This site on a bacterial DUF1330 domain-containing protein poses a problem of mixed chemistry. Helices, strands and loops bring hydrophobic side chains close to charged ones and to exposed backbone. A binder has to cover the greasy parts while giving the polar groups partners good enough to replace water.

Target: MTAPAYLLVEMKISDPERYKQYMAEAPAAVKAAGGEYLVRGGRHECLEGDWNPARVAMLRFPSYEAAKSFYDGQMYRAARVHRQDATDYFNMVLVEGVDAPV

Starting nanobody: QVQLVESGGGLVQAGGSLRLSCAASGFIDSVLWEAWYRQAPGKEREWVAAILYDDGSTKYADSVKGRFTISRDNAKNTVYLQMNSLKPEDTAVYYCYVMGVDEYWGQGTQVTVSA

Predicted starting complex, target first:
Amino acid sequence: MTAPAYLLVEMKISDPERYKQYMAEAPAAVKAAGGEYLVRGGRHECLEGDWNPARVAMLRFPSYEAAKSFYDGQMYRAARVHRQDATDYFNMVLVEGVDAPV
Amino acid sequence: QVQLVESGGGLVQAGGSLRLSCAASGFIDSVLWEAWYRQAPGKEREWVAAILYDDGSTKYADSVKGRFTISRDNAKNTVYLQMNSLKPEDTAVYYCYVMGVDEYWGQGTQVTVSA
Repeated sequence: MTAPAYLLVEMKISDPERYKQYMAEAPAAVKAAGGEYLVRGGRHECLEGDWNPARVAMLRFPSYEAAKSFYDGQMYRAARVHRQDATDYFNMVLVEGVDAPV
Repeated sequence: QVQLVESGGGLVQAGGSLRLSCAASGFIDSVLWEAWYRQAPGKEREWVAAILYDDGSTKYADSVKGRFTISRDNAKNTVYLQMNSLKPEDTAVYYCYVMGVDEYWGQGTQVTVSA
């Protein structure tokens, strides 16, 4: 049994026209690697502390290796070009999940 | 299903003003930005203005800077495009656009500026 992995993403869009193309292409790269969006810019609020991201995304992949293959793969590299210089910040963290509950 | 409905288009003399409105008929999840596009006869659709939902900042195409103003009324769930000092080259069908989880387009409203 392989633990799932997650991408935790936050960003602030500065160029909607360029970012629009990234949003059109990135989901195909996610799907090709067996990933799925769990959060894609859904409503959010800061309940405690000082972290107030402009937009949050969260993705699940079947394994840590699948998530790395997604990030390093040709499909995502092509999509990623479109977000270059289109955000004030873009932070993406790969995190290994726990195994299925017992 | 969400629909975007534009209004306020029409015929106006050069130098005149129009105010376009775009109202959404339902809930749009996680709006990121709203925008106006336009398409003149025989030309490709071009971006005109955008307003970012998170901080209300606005952006404009060079051809309309200083003449057009995009704004939003959250209580009415409506976005506006105030168009001043209109020129014949502003003649086009104007489209409302919303990017949220999905993207939405309006049907368009005709603006015609006569010499």

Residues are numbered sequentially along each chain, not by an antibody scheme. All structures and binding effects here are computed, not measured, and may be mistaken.

At the outset, the binder's L32, W33, L52 and M99 cover a patch formed by the target's I13, P16 and M23. Around it, binder D54 and D55 pair with target K12, and binder Y37 and W47 meet target E17. Each mutant is compared with the parent sequence, the best design so far.

## Mutant 1

The L32→K, K59→Y variant is predicted to lose much of its affinity. In the parent, L32 rests against target I13, M23 and R55, while K59 hydrogen-bonds to the backbone of target S14. The mutant has no reliable pose, but a lysine between hydrophobic residues and an arginine is plausibly costly.

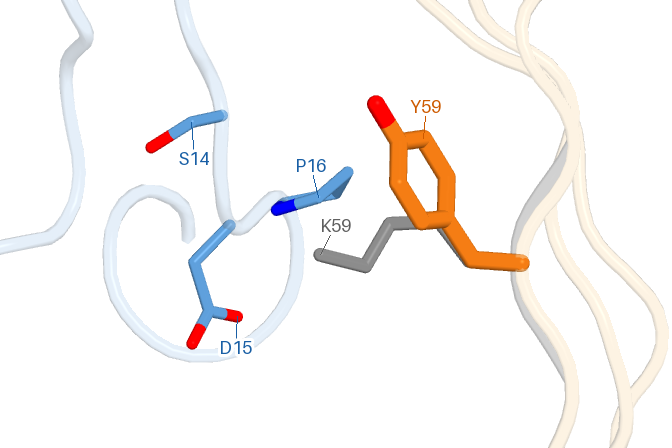
K59→Y overlaid on the parent's pose near target S14, D15 and P16, with the old side chain gray, the new one orange and target residues blue. The close-ups each come from a single predicted structure, whose polar contacts are dashed; only those that persist from model to model count as bonds in the text.

## Mutant 2

Under L32→N, D54→N and K59→S, predicted affinity goes down. The binding mode is uncertain. Chemically, N32 makes a hydrophobic contact polar, N54 removes a charge facing target K12, and S59 may be too short to reach target S14.

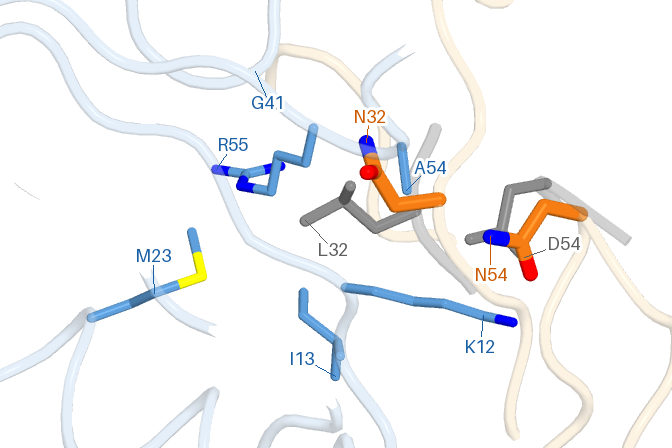
L32→N and D54→N with target K12, I13, M23 and R55.

## Mutant 3

Introduced together, L52→F, K59→N and E103→P give a severely compromised predicted affinity. L52 originally sits on target P16, and E103 only grazes target K20. No dependable pose emerges, so crowding by the ring, a lost K59 hydrogen bond and a proline-distorted CDR3 all remain possibilities.

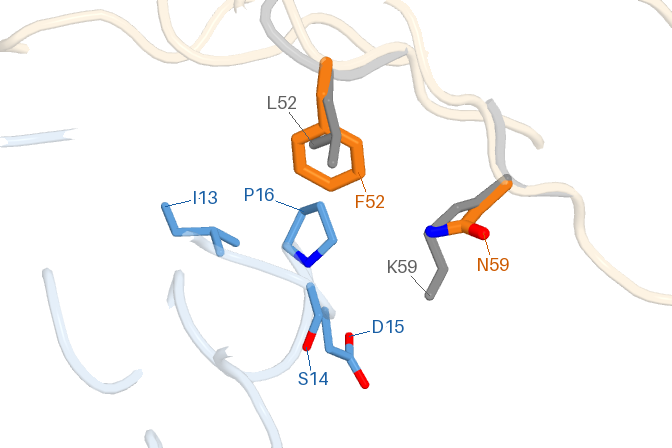
L52→F and K59→N on the parent's pose, beside target I13, S14 and P16.

## Mutant 4

If L52→M, D55→E and V101→E are engineered in, the target is expected to find the binder a far looser partner. Glutamate keeps the charge that D55 offers target K12 but moves it outward, and E101 adds an acid near target R40. The complex cannot be placed with confidence, leaving the cause open.

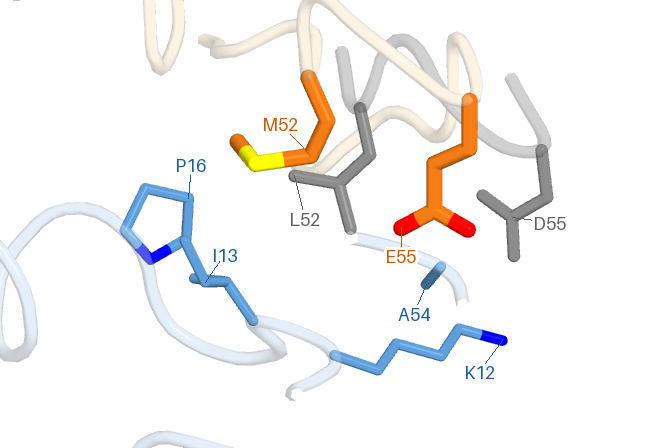
L52→M and D55→E near target K12, I13 and P16.

## Mutant 5

The S30→T, D54→N, G100→P variant is predicted to lose affinity sharply. The parent's S30 hydrogen-bonds to the backbone of target G41 and G42. Threonine adds a branch there, N54 gives up the salt bridge to target K12, and proline restricts a flexible CDR3 position. Without a trustworthy pose, these costs cannot be separated.

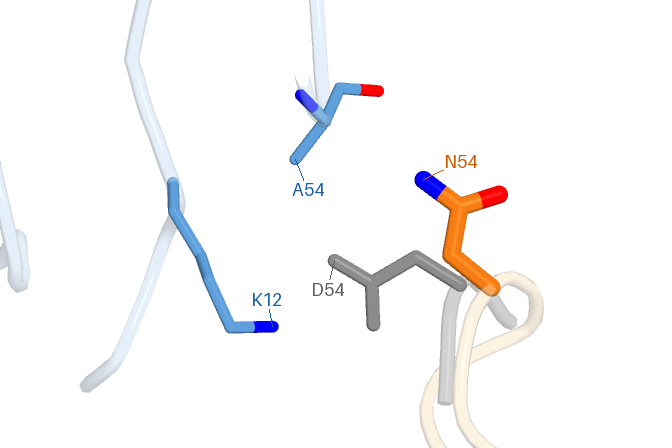
D54→N superimposed on the parent's pose, with target K12 and A54.

## Mutant 6

Under D54→E, D55→E and M99→Y, computed affinity falls steeply, and no clear pose remains. Both acids facing target K12 grow longer, while a rigid ring replaces the methionine on target M23. Preserving charge is not enough to protect this combination.

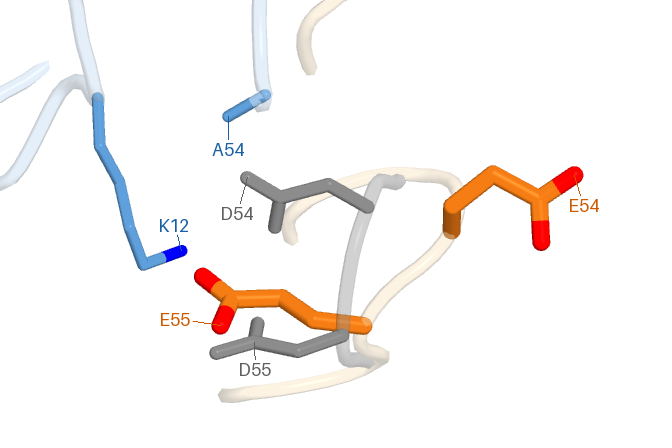
D54→E and D55→E on the parent's pose, next to target K12 and A54.

## Mutant 7

Bringing in L32→F, L52→R and K59→E compromises predicted affinity. The pose is unresolved, but F32 adds bulk at the hydrophobic patch, R52 puts a charge where leucine covers target P16, and E59 cannot donate lysine's hydrogen bond to target S14.

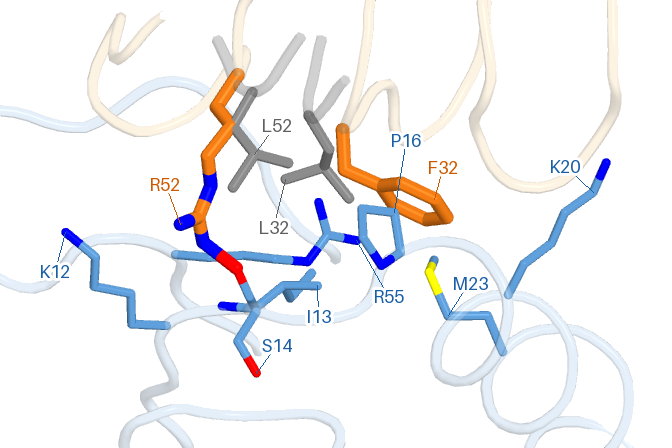
L32→F and L52→R among target I13, P16, M23 and R55.

## Mutant 8

With S30→Q and Y97→R, the binder is expected to become a looser partner. Glutamine may overreach the glycine loop that S30 binds, and arginine puts a like charge where Y97 lies against target K20. Both are inferences, since the mutant's placement is doubtful.

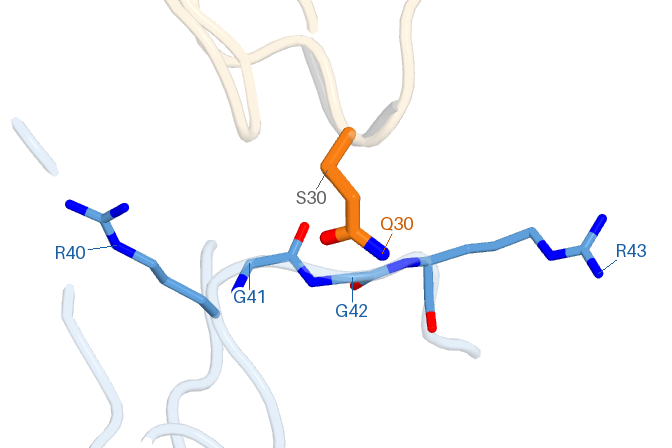
S30→Q overlaid on the parent's pose along target R40, G41, G42 and R43.

## Mutant 9

The L32→M, L52→M variant is predicted to gain affinity. M32 keeps target M23 and R55 but lets go of I13, which M52 picks up while still covering target P16. Flexible, unbranched side chains may share this patch more comfortably than two leucines. L52→M also appears in mutant 4, a reminder that a combination's result need not apply to each member. Both methionines enter the parent sequence.

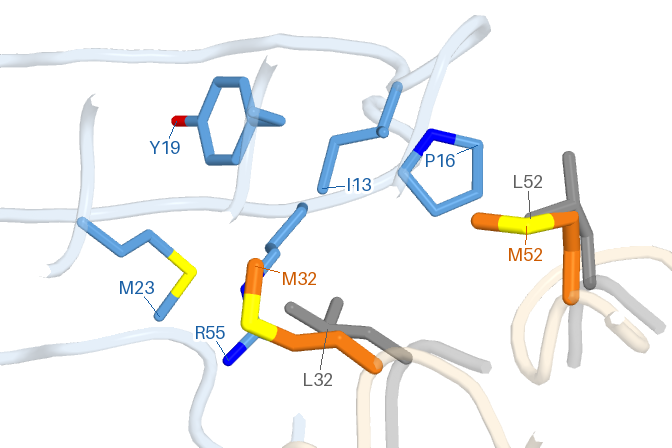
L32→M and L52→M against target I13, P16, M23 and R55.

## Mutant 10

Under S30→N, V101→I and E103→R, predicted affinity drops a long way. The parent's S30 binds the backbone of target G41, while V101 and E103 only brush target R40 and K20. No credible pose results, though reversing the charge at 103 could repel target K20.

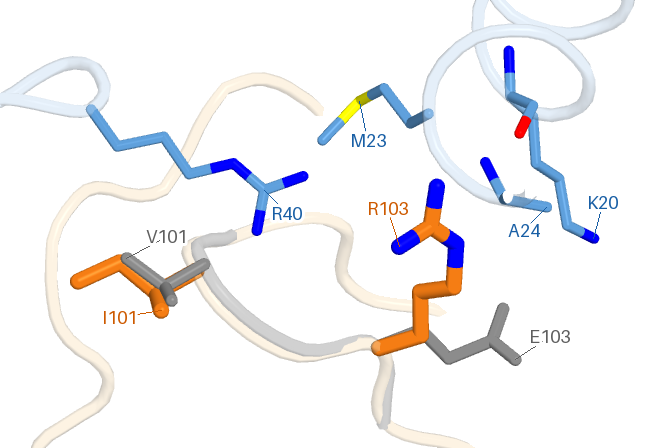
E103→R and V101→I on the parent's pose, near target K20, M23 and R40.

## Mutant 11

Introduced into the binder, Y97→N and E103→D give a weaker predicted affinity. D103 forms a salt bridge with target K20, but N97 loses tyrosine's packing on that lysine, and binder W47 leaves target E17. The new ion pair apparently fails to repay the lost aromatic contacts.

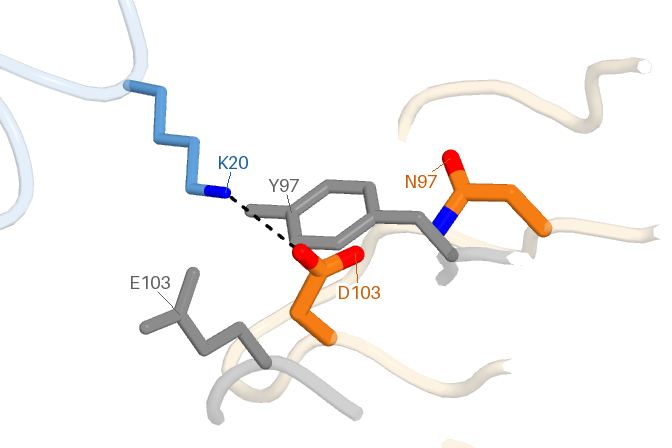
Y97→N and E103→D around target K20.

## Mutant 12

If M32→V and M52→Y are engineered in, the modelled grip loosens. V32 touches target I13, P16 and M23, while Y52 retains only P16. The pose shifts: binder D54 gains a salt bridge to target R55, but binder W33 loses target I13 and K20, and binder Y37 its hydrogen bond to target E17. The new contacts seem to come at the expense of central ones.

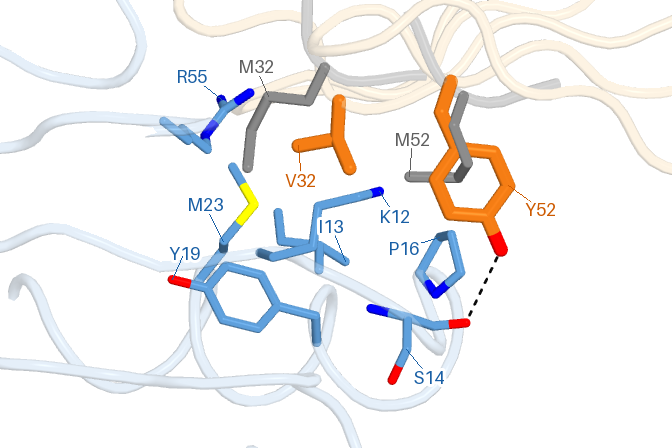
M32→V and M52→Y with target I13, P16, M23 and R55.

## Mutant 13

The S30→N, M32→A, D54→P variant is predicted to gain affinity. N30 hydrogen-bonds to the backbone of target G42 as well as G41, and binder D29 gains a salt bridge to target R43. A32 keeps only target R55, and P54 trades its predecessor's salt bridge for packing on target K12 and A54. The smaller residue at 32 may let CDR1 settle against the target's loop. All three mutations join the parent sequence.

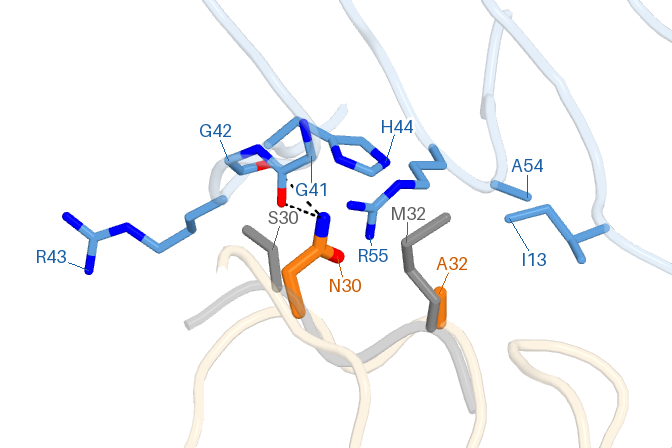
S30→N and M32→A near target G41, G42, R43 and R55, with the earlier binder overlaid on the mutant's pose.

## Mutant 14

Under A32→F and Y53→F, computed affinity goes down sharply. F32 adds contact with target G41, but binder G100 loses its backbone hydrogen bond to target R55. F53 loses the tyrosine's marginal touch on target K12. The ring at 32 may be wedging the partners apart, though it is not tested alone.

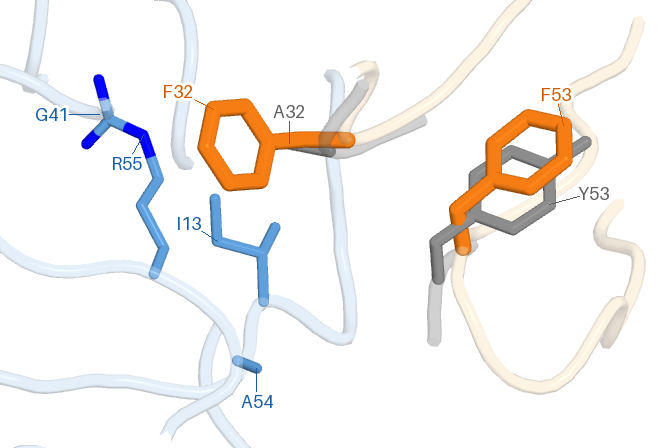
A32→F and Y53→F with target I13, G41, A54 and R55.

## Mutant 15

Together, A32→V, K59→D and Y97→T leave predicted affinity badly compromised, with no convincing pose. Valine adds a branch beside target R55, D59 places an acid near target D15, and threonine removes the ring on target K20. Any of these could contribute.

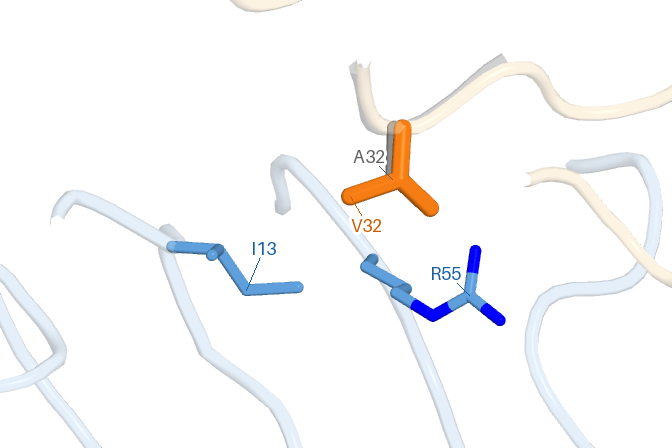
A32→V on the parent's pose, beside target I13 and R55.

## Mutant 16

With D29→Y, N30→H and G100→D, the target is expected to find the binder a looser partner. Y29 still touches target R43 but cannot form the salt bridge. H30 bonds to the backbone of target H44 instead of G41 and G42, while D100 keeps the backbone bond to target R55. Weaker anchoring of CDR1 is one plausible reading.

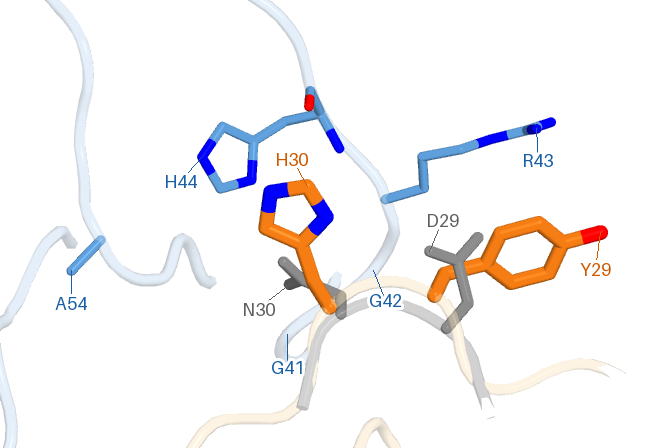
D29→Y and N30→H along target G41, G42, R43 and H44.

## Mutant 17

The Y53→A, P54→D, V101→L variant is predicted to gain a great deal of affinity. D54 restores the salt bridge to target K12 while still touching target A54. L101 packs against target R40, which valine only skims, and A53 sheds a ring that makes little contact. Binder N30 exchanges its hydrogen bond to target G41 for one to the R40 backbone, and binder M52 regains target I13, although binder D29 loses target R43. The gain probably reflects several of these adjustments, and all three mutations are carried forward.

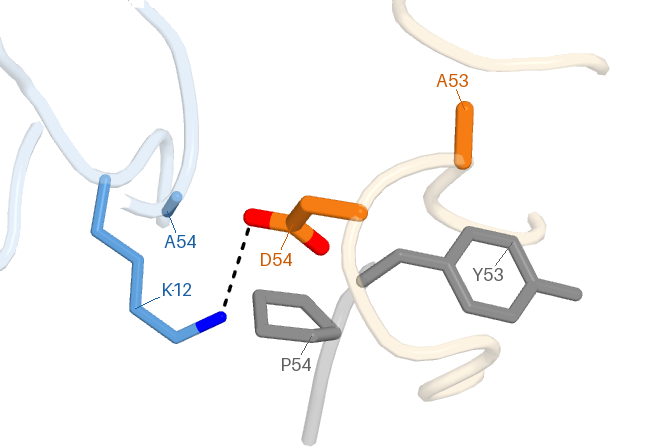
P54→D and Y53→A near target K12 and A54.

## Mutant 18

Under D54→E, Y97→F and L101→R, predicted affinity falls heavily. E54 loses the salt bridge to target K12, suggesting that length matters as well as charge. F97 still lies on target K20, but R101 scarcely meets target R40, a like charge. The hydrogen bonds from binder N30 to target R40 and binder Y37 to target K20 also disappear.

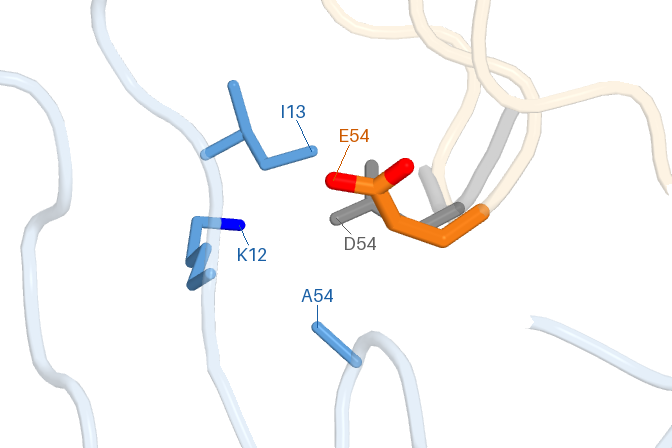
D54→E beside target K12, I13 and A54.

## What this target wants

The best design is mutant 17, which differs from the start by S30→N, L32→A, L52→M, Y53→A and V101→L. It has a confidently modelled interface and is predicted to bind far more tightly.

Final nanobody: QVQLVESGGGLVQAGGSLRLSCAASGFIDNVAWEAWYRQAPGKEREWVAAIMADDGSTKYADSVKGRFTISRDNAKNTVYLQMNSLKPEDTAVYYCYVMGLDEYWGQGTQVTVSA

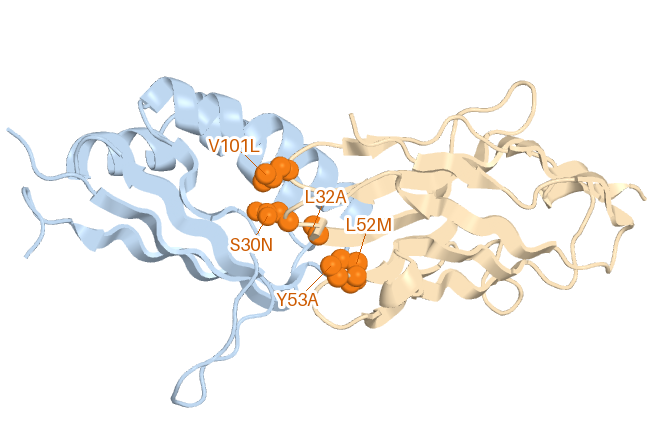
The final complex, with the target pale blue, the binder pale orange and side chains that differ from the start as orange spheres.

The predictions favor a hydrophobic center in which binder W33, a flexible M52 and M99 cover target I13, P16 and M23, with binder Y37 and W47 meeting target E17. W33, Y37 and W47 are never varied, so their importance is inferred from contacts alone.

At the rim, the predictions favor short acids at binder positions 54 and 55 for target K12, an aromatic at 97 and an acid at 103 for target K20, and leucine at 101 against target R40. Binder N30 and K59 supply hydrogen bonds to the target's backbone, and alanine at 32 and 53 keeps bulk low.

The changes to avoid, judging by the computed losses, are rings at binder positions 32 and 52, glutamate at 54 and 55, replacement of K59 or Y97, and positive charges facing the target's lysines and arginines. Because every mutant combines mutations, these preferences are best supported in the combinations seen here.